# A nanobody against HP1, one substitution at a time

The starting design is a 112-residue nanobody set against a helical stretch of its target, HP1.

HP1 sequence: MQIYYSDGFYIDDIHGEKIPAEAVAISQDKYIELLNGQAQGKQIISNKQGEPVLIELQPSPAHELNLDTLKWEISPEKQTVLLTEKRNRLIEQIDSHAATIYSTWTRFESEYRERQAAAEAYKSVNYEGDCSRYITDFAKRAGLNNKAATDLILVQAAGLEKLQVELANQRMRKYELKAHNLTLEQLQSIHDDIINKMDNLMEAYQNG

Starting nanobody: EVQLVESGGGLVQAGGSLRLSCVASGITGLSDAMAWYRQPPGNERDWVATIEGDETGYADSVKGRFTVSRDNAKNTLYLQMNSLEPEDTATYYCWDYENDIWGQGTLVTVSS

Predicted structure:
Amino acid sequence: MQIYYSDGFYIDDIHGEKIPAEAVAISQDKYIELLNGQAQGKQIISNKQGEPVLIELQPSPAHELNLDTLKWEISPEKQTVLLTEKRNRLIEQIDSHAATIYSTWTRFESEYRERQAAAEAYKSVNYEGDCSRYITDFAKRAGLNNKAATDLILVQAAGLEKLQVELANQRMRKYELKAHNLTLEQLQSIHDDIINKMDNLMEAYQNG
Amino acid sequence: EVQLVESGGGLVQAGGSLRLSCVASGITGLSDAMAWYRQPPGNERDWVATIEGDETGYADSVKGRFTVSRDNAKNTLYLQMNSLEPEDTATYYCWDYENDIWGQGTLVTVSS
């Protein structure tokens, strides 16, 4: 019983002259090997000599089959492209994440500045004389006298300023991604640390 | 042709200060984003500080001790290093983002 391969298996006792002329004769041991590999989820292809061989399924769209080694590889050129694309995307994500956090207070930024300026002015005159409505309205809602309200406004303004400075510094860490010899995993790890620290800074500010 | 030349390195005792300079020579001034990196003996080059427009950023290990600044009229980038520690011992490099150009480095040695 002779077995042949040409985009499928043929047996001379069964298929006779219907066997393609280009079909390659294979041993019974090879036939069993190929069938066992298929059952395990591998695929059969013809090598450069027309002989059937087993290969793994393509691991990802970025992989190319090396017909000399019969292994799936990402070329050095394609690896460089993938690394560059990931680096750029992660840097953009860091900037976008910071912008999203900043949007939380930019809607009312002038109100926050005017209230802070009023508090600074009142403190600079030792809490004496006329007091801005920015302070007196805040004090009324908070159940505080004008001095205590002024001090609280300044504490809150300092807290927001500290948050803004710390977030800007975390955004500037995007330049860590431009260091030499970083892997895809290291790029992702640095990005994730930056994002986590931004989120932790925002969470601490909101809860304080 | 743009070249970056660092200077101001040397031997300093722990707790001391140094100011590094990076002078750009050639026809192009400093880029909007300029950075300092350092390479400790036997290690990879690490980011230290960046100035990008009006914003600055620092690695956690130097934050509060180091200050990056620039003088565009002199085409010079500065790194003021205060409260130096032995762990700050490294070769310090200036980096120009747009041109992807590095200086040759200046050695800082911090002794205990």

Residues are numbered sequentially along each chain, not by an antibody scheme. The nanobody's CDR2 loop meets HP1 between N169 and Y175, while CDR3 rests on Y175 and K178. Framework residues Y37 and W47 also reach this helix. All structures and binding changes here are computed predictions, not experimental observations.

## 1. T56V

The nanobody's T56, in CDR2, grazes HP1's N169 and M172. What happens when valine replaces it?

Predicted binding is about the same, and the starting design remains the current lead. V56 brushes the same residues, suggesting that the threonine hydroxyl contributes little here.

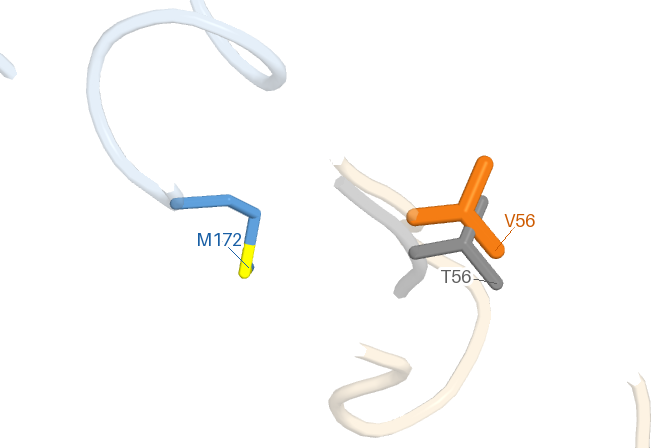
T56V beside HP1's M172, with the old side chain gray, the new one orange and target residues blue. Each close-up shows one of several predicted models, with close polar atoms joined by dashes; a bond that most other predictions lack is treated as absent in the text.

## 2. T50E

T50, also in CDR2, lies against HP1's M172 and Y175. How does glutamate fare there?

The variant is predicted to bind far more weakly, with no reliable placement on the target. A longer, charged side chain probably fits poorly against these largely nonpolar neighbors.

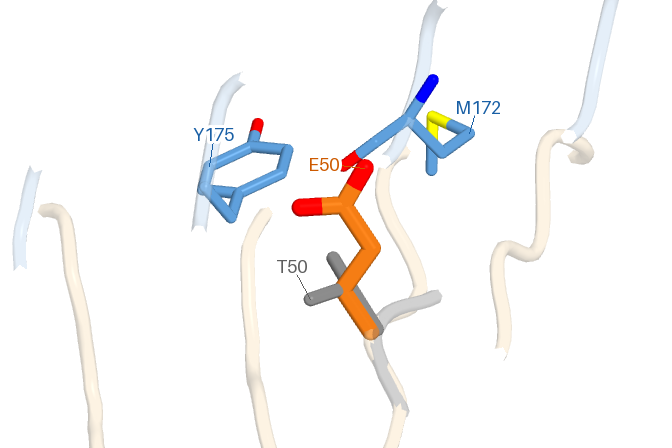
T50E with HP1's M172 and Y175, the variant overlaid on the earlier pose.

## 3. Y58P

CDR2's Y58 hydrogen-bonds through its backbone to HP1's N169. What does proline do in its place?

The substitution is predicted to make the nanobody bind more weakly, and its position on HP1 becomes uncertain. Proline restricts the backbone and lacks an amide hydrogen, either of which could disturb that bond.

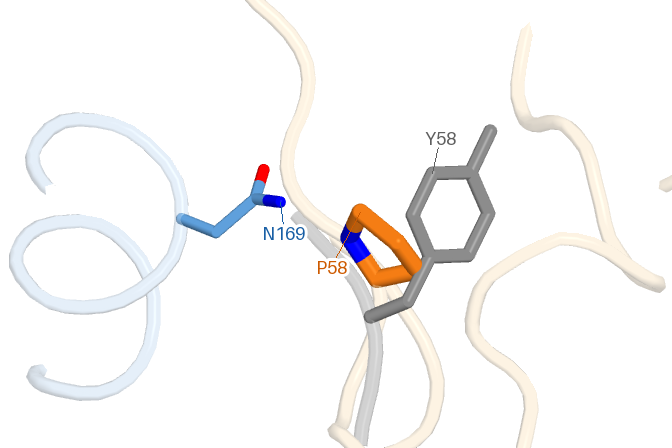
Y58P near HP1's N169.

## 4. E52Q

E52 in CDR2 forms salt bridges with HP1's R171 and K174, hydrogen-bonds to Y175 and leans on M172. What follows from substituting glutamine?

This design is expected to bind far more weakly, and no dependable binding arrangement emerges. Glutamine keeps roughly the same shape but is neutral, so the negative charge between two positive partners is probably what matters.

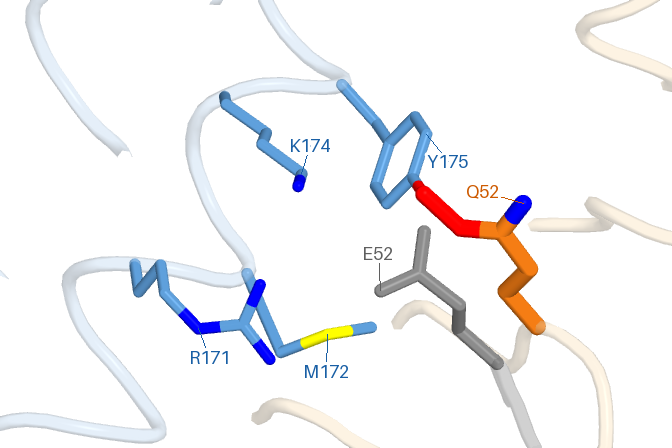
E52Q with HP1's R171, M172, K174 and Y175.

## 5. G57L

CDR2's G57 makes only light contact with HP1's N169 and M172. How does leucine change things?

The prediction is that the variant binds far more weakly, and it cannot be positioned with confidence. There may be no room for a side chain so near the helix, or the loop may need glycine's backbone freedom.

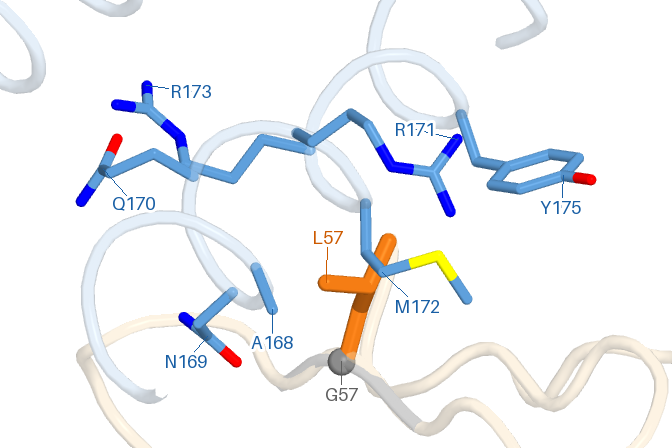
G57L against HP1's A168 through R173 and Y175, the variant overlaid on the earlier pose.

## 6. W95Q

W95 in CDR3 rests against HP1's Y175 and K178. What is the effect of exchanging it for glutamine?

The nanobody is predicted to bind more tightly, and this variant becomes the current lead. Q95 only skims K178, so its contacts do not explain the gain. Perhaps the bulky ring keeps neighboring residues from settling well.

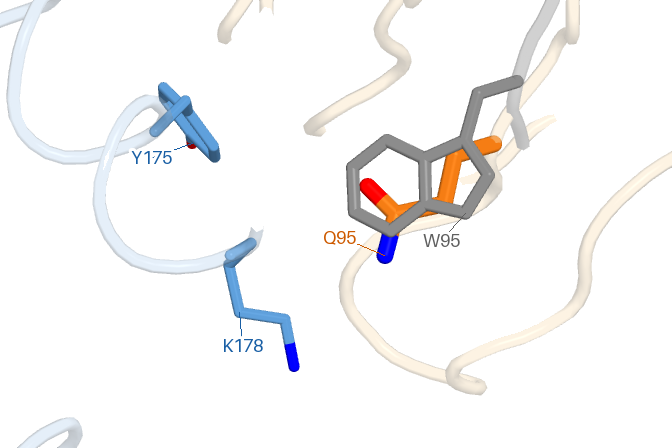
W95Q beside HP1's Y175 and K178.

## 7. Y97W

CDR3's Y97 also sits against HP1's Y175 and K178. With Q95 in place, what does tryptophan do here?

Computed binding hardly changes, so the current lead stays. W97 keeps both contacts, reaches I91 and adds a backbone hydrogen bond to K178. Extra contacts need not bring a net benefit.

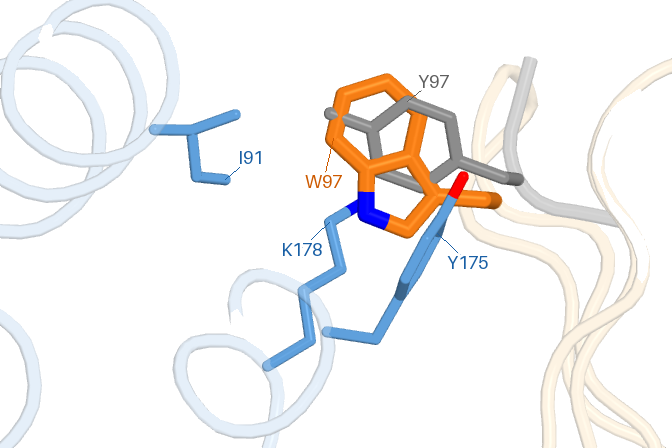
Y97W with HP1's I91, Y175 and K178.

## 8. T50A

In the current lead, the nanobody's T50 touches HP1's Y175. How does alanine compare?

With alanine, the design is predicted to bind more tightly, and it takes over as the current lead. A50 still meets Y175, and the nanobody's Y97 now reaches HP1's I91. Taken with the glutamate result, this suggests a snug site suited to a small, nonpolar side chain.

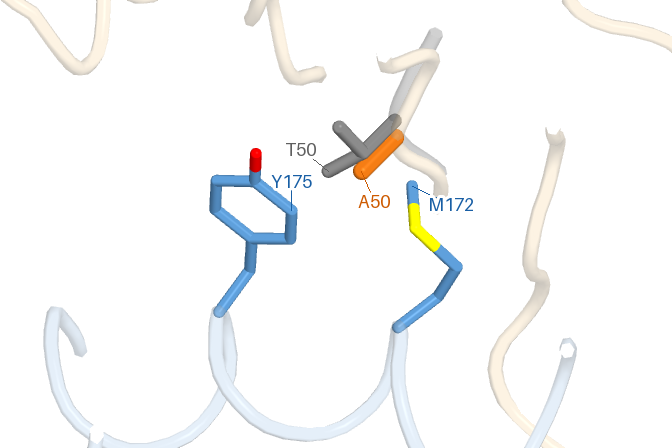
T50A next to HP1's M172 and Y175.

## 9. A33P

A33 in CDR1 lies against HP1's Y175. What comes of substituting proline?

The predicted strength of binding is essentially unchanged, and alanine stays. P33 meets the same tyrosine, apparently serving about as well in this setting.

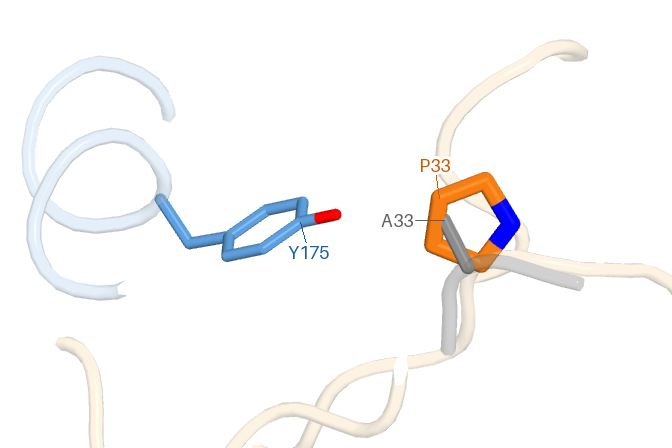
A33P beside HP1's Y175.

## 10. Y97I

The nanobody's Y97 now touches HP1's I91, Y175 and K178. How does isoleucine fare?

This variant is expected to bind about as tightly as the current lead, which is retained. I97 keeps Y175 and K178 but loses I91. In the framework, Y37 gains contact with HP1's A179 and D60 forms a salt bridge with K197, while E44 leaves N181. Position 97 seems to accept various large hydrophobic side chains, aromatic or not.

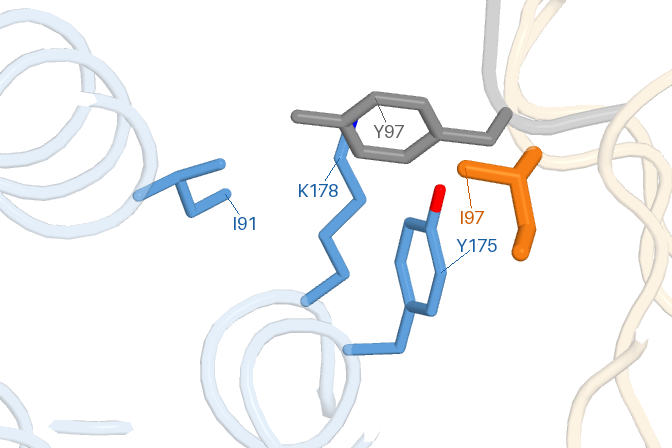
Y97I with HP1's I91, Y175 and K178.

## 11. T56V

The nanobody's T56 still grazes HP1's N169 and M172. What does valine do in a design carrying Q95 and A50?

Here the variant is predicted to bind more tightly, and it becomes the current lead. V56 lightly touches A168 as well as N169 and M172. The nanobody's A50 gains contact with M172, and its E55 rests against and hydrogen-bonds to HP1's Y102, though Y37 loses contact with K178.

The benefit probably comes from a resettling of CDR2 more than from valine's own contacts. Since the same substitution makes little difference in step 1, its value appears to depend on the surrounding sequence.

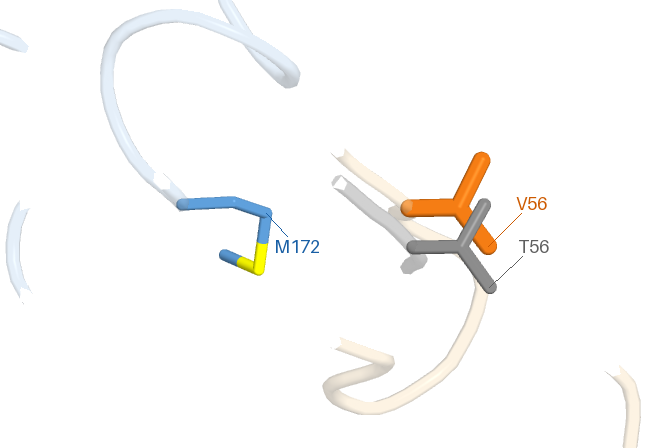
T56V near HP1's M172.

## 12. A33P

With V56 present, the nanobody's A33 only brushes HP1's Y175. What does proline do now?

The resulting nanobody is predicted to bind more weakly, so A33 is kept. P33 sits more fully against Y175 and Y37 regains K178, but A50 loses M172 and E55 loses its hold on Y102. Proline seems to undo the arrangement gained in step 11, which could explain why it costs nothing evident in step 9.

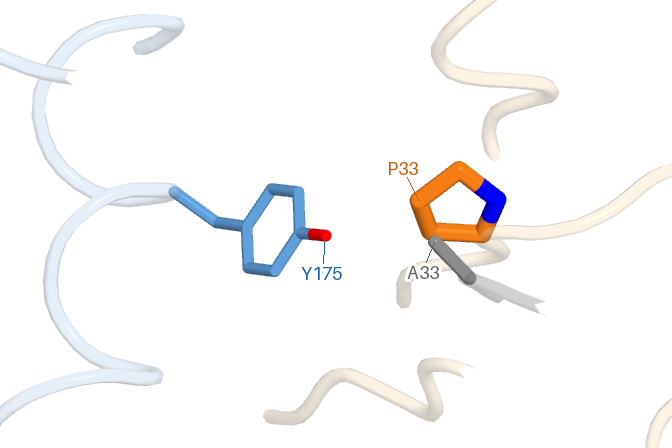
A33P against HP1's Y175.

## 13. D100S

D100 in CDR3 forms a salt bridge with HP1's K178 in the current lead. What happens with serine?

Modelled binding stays about level, and the current lead stands. S100 makes no lasting contact with HP1. The salt bridge therefore seems to add little, perhaps because water competes for its charges.

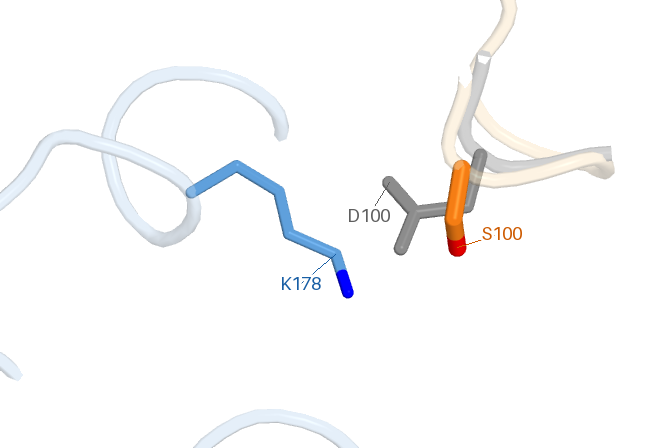
D100S near HP1's K178.

## 14. G57S

The nanobody's G57 remains in light contact with HP1's N169 and M172. How does serine behave there?

The design is predicted to bind far more weakly, and glycine stays. S57 touches M172 and hydrogen-bonds to its backbone, and framework D46 forms hydrogen bonds with HP1's H180. However, Y37 loses its bond to the Y175 backbone, and W47 comes away from M172 and R173. Together with leucine's result, this suggests that even a small side chain here displaces the nanobody.

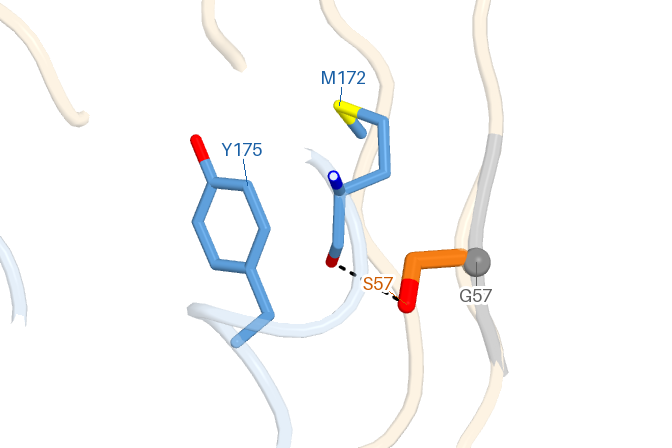
G57S with HP1's M172 and Y175, the earlier binder overlaid on the new pose.

## 15. D100Y

The nanobody's D100 still pairs with HP1's K178. What is the effect of tyrosine?

This variant is expected to bind more weakly and is not carried forward. Y100 finds no steady partner on HP1. The nanobody's W102 gains contact with H180, while E55 no longer rests against HP1's Y102. Because serine gives up the same salt bridge without evident cost, tyrosine's bulk is the likelier cause.

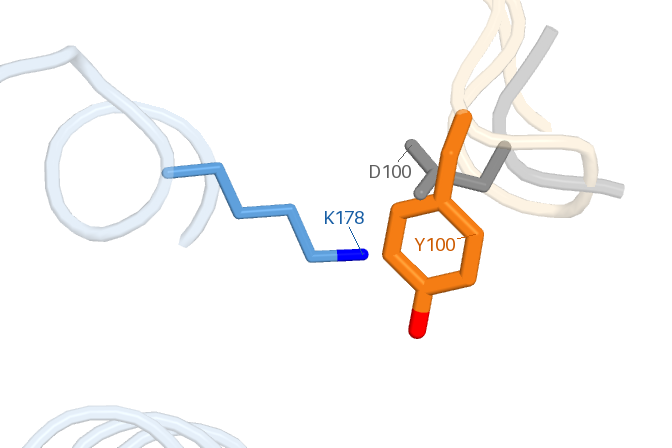
D100Y near HP1's K178.

## The final design

The best design combines W95Q, T50A and T56V, and is predicted to bind far more tightly than the starting nanobody, with a confidently modelled interface.

Final nanobody: EVQLVESGGGLVQAGGSLRLSCVASGITGLSDAMAWYRQPPGNERDWVAAIEGDEVGYADSVKGRFTVSRDNAKNTLYLQMNSLEPEDTATYYCQDYENDIWGQGTLVTVSS

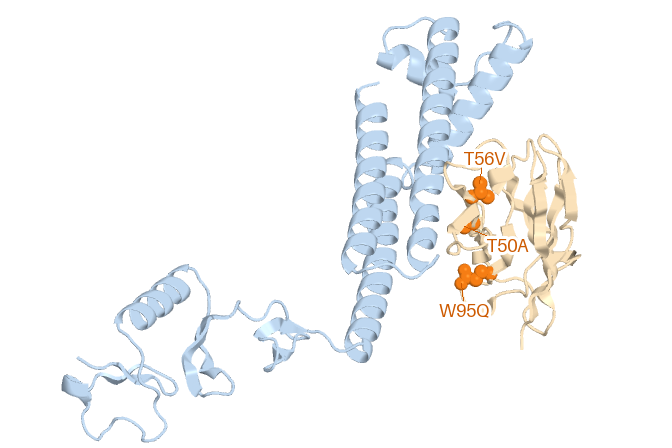
The final complex, with HP1 pale blue, the nanobody pale orange and side chains that differ from the start as orange spheres.

## What HP1 wants from a binder

The predictions favor a close fit around HP1's M172 and Y175, supplied by the nanobody's W47 and a small, nonpolar residue at 50. They also favor a negative charge at 52, facing R171 and K174. The nanobody's E55 reaches R171 and HP1's Y102, while Y37 hydrogen-bonds to the Y175 backbone, though neither nanobody position is varied here.

In CDR2, the predictions favor glycine at 57, the backbone bond from 58 to N169, and valine at 56 once Q95 and A50 are present. In CDR3, glutamine is preferred to tryptophan at 95, position 97 accepts tyrosine, tryptophan or isoleucine, and 100 accepts aspartate or serine.

They argue against glutamate at 50, neutralizing 52, adding a side chain at 57, proline at 58, tyrosine at 100 and, in the final setting, proline at 33.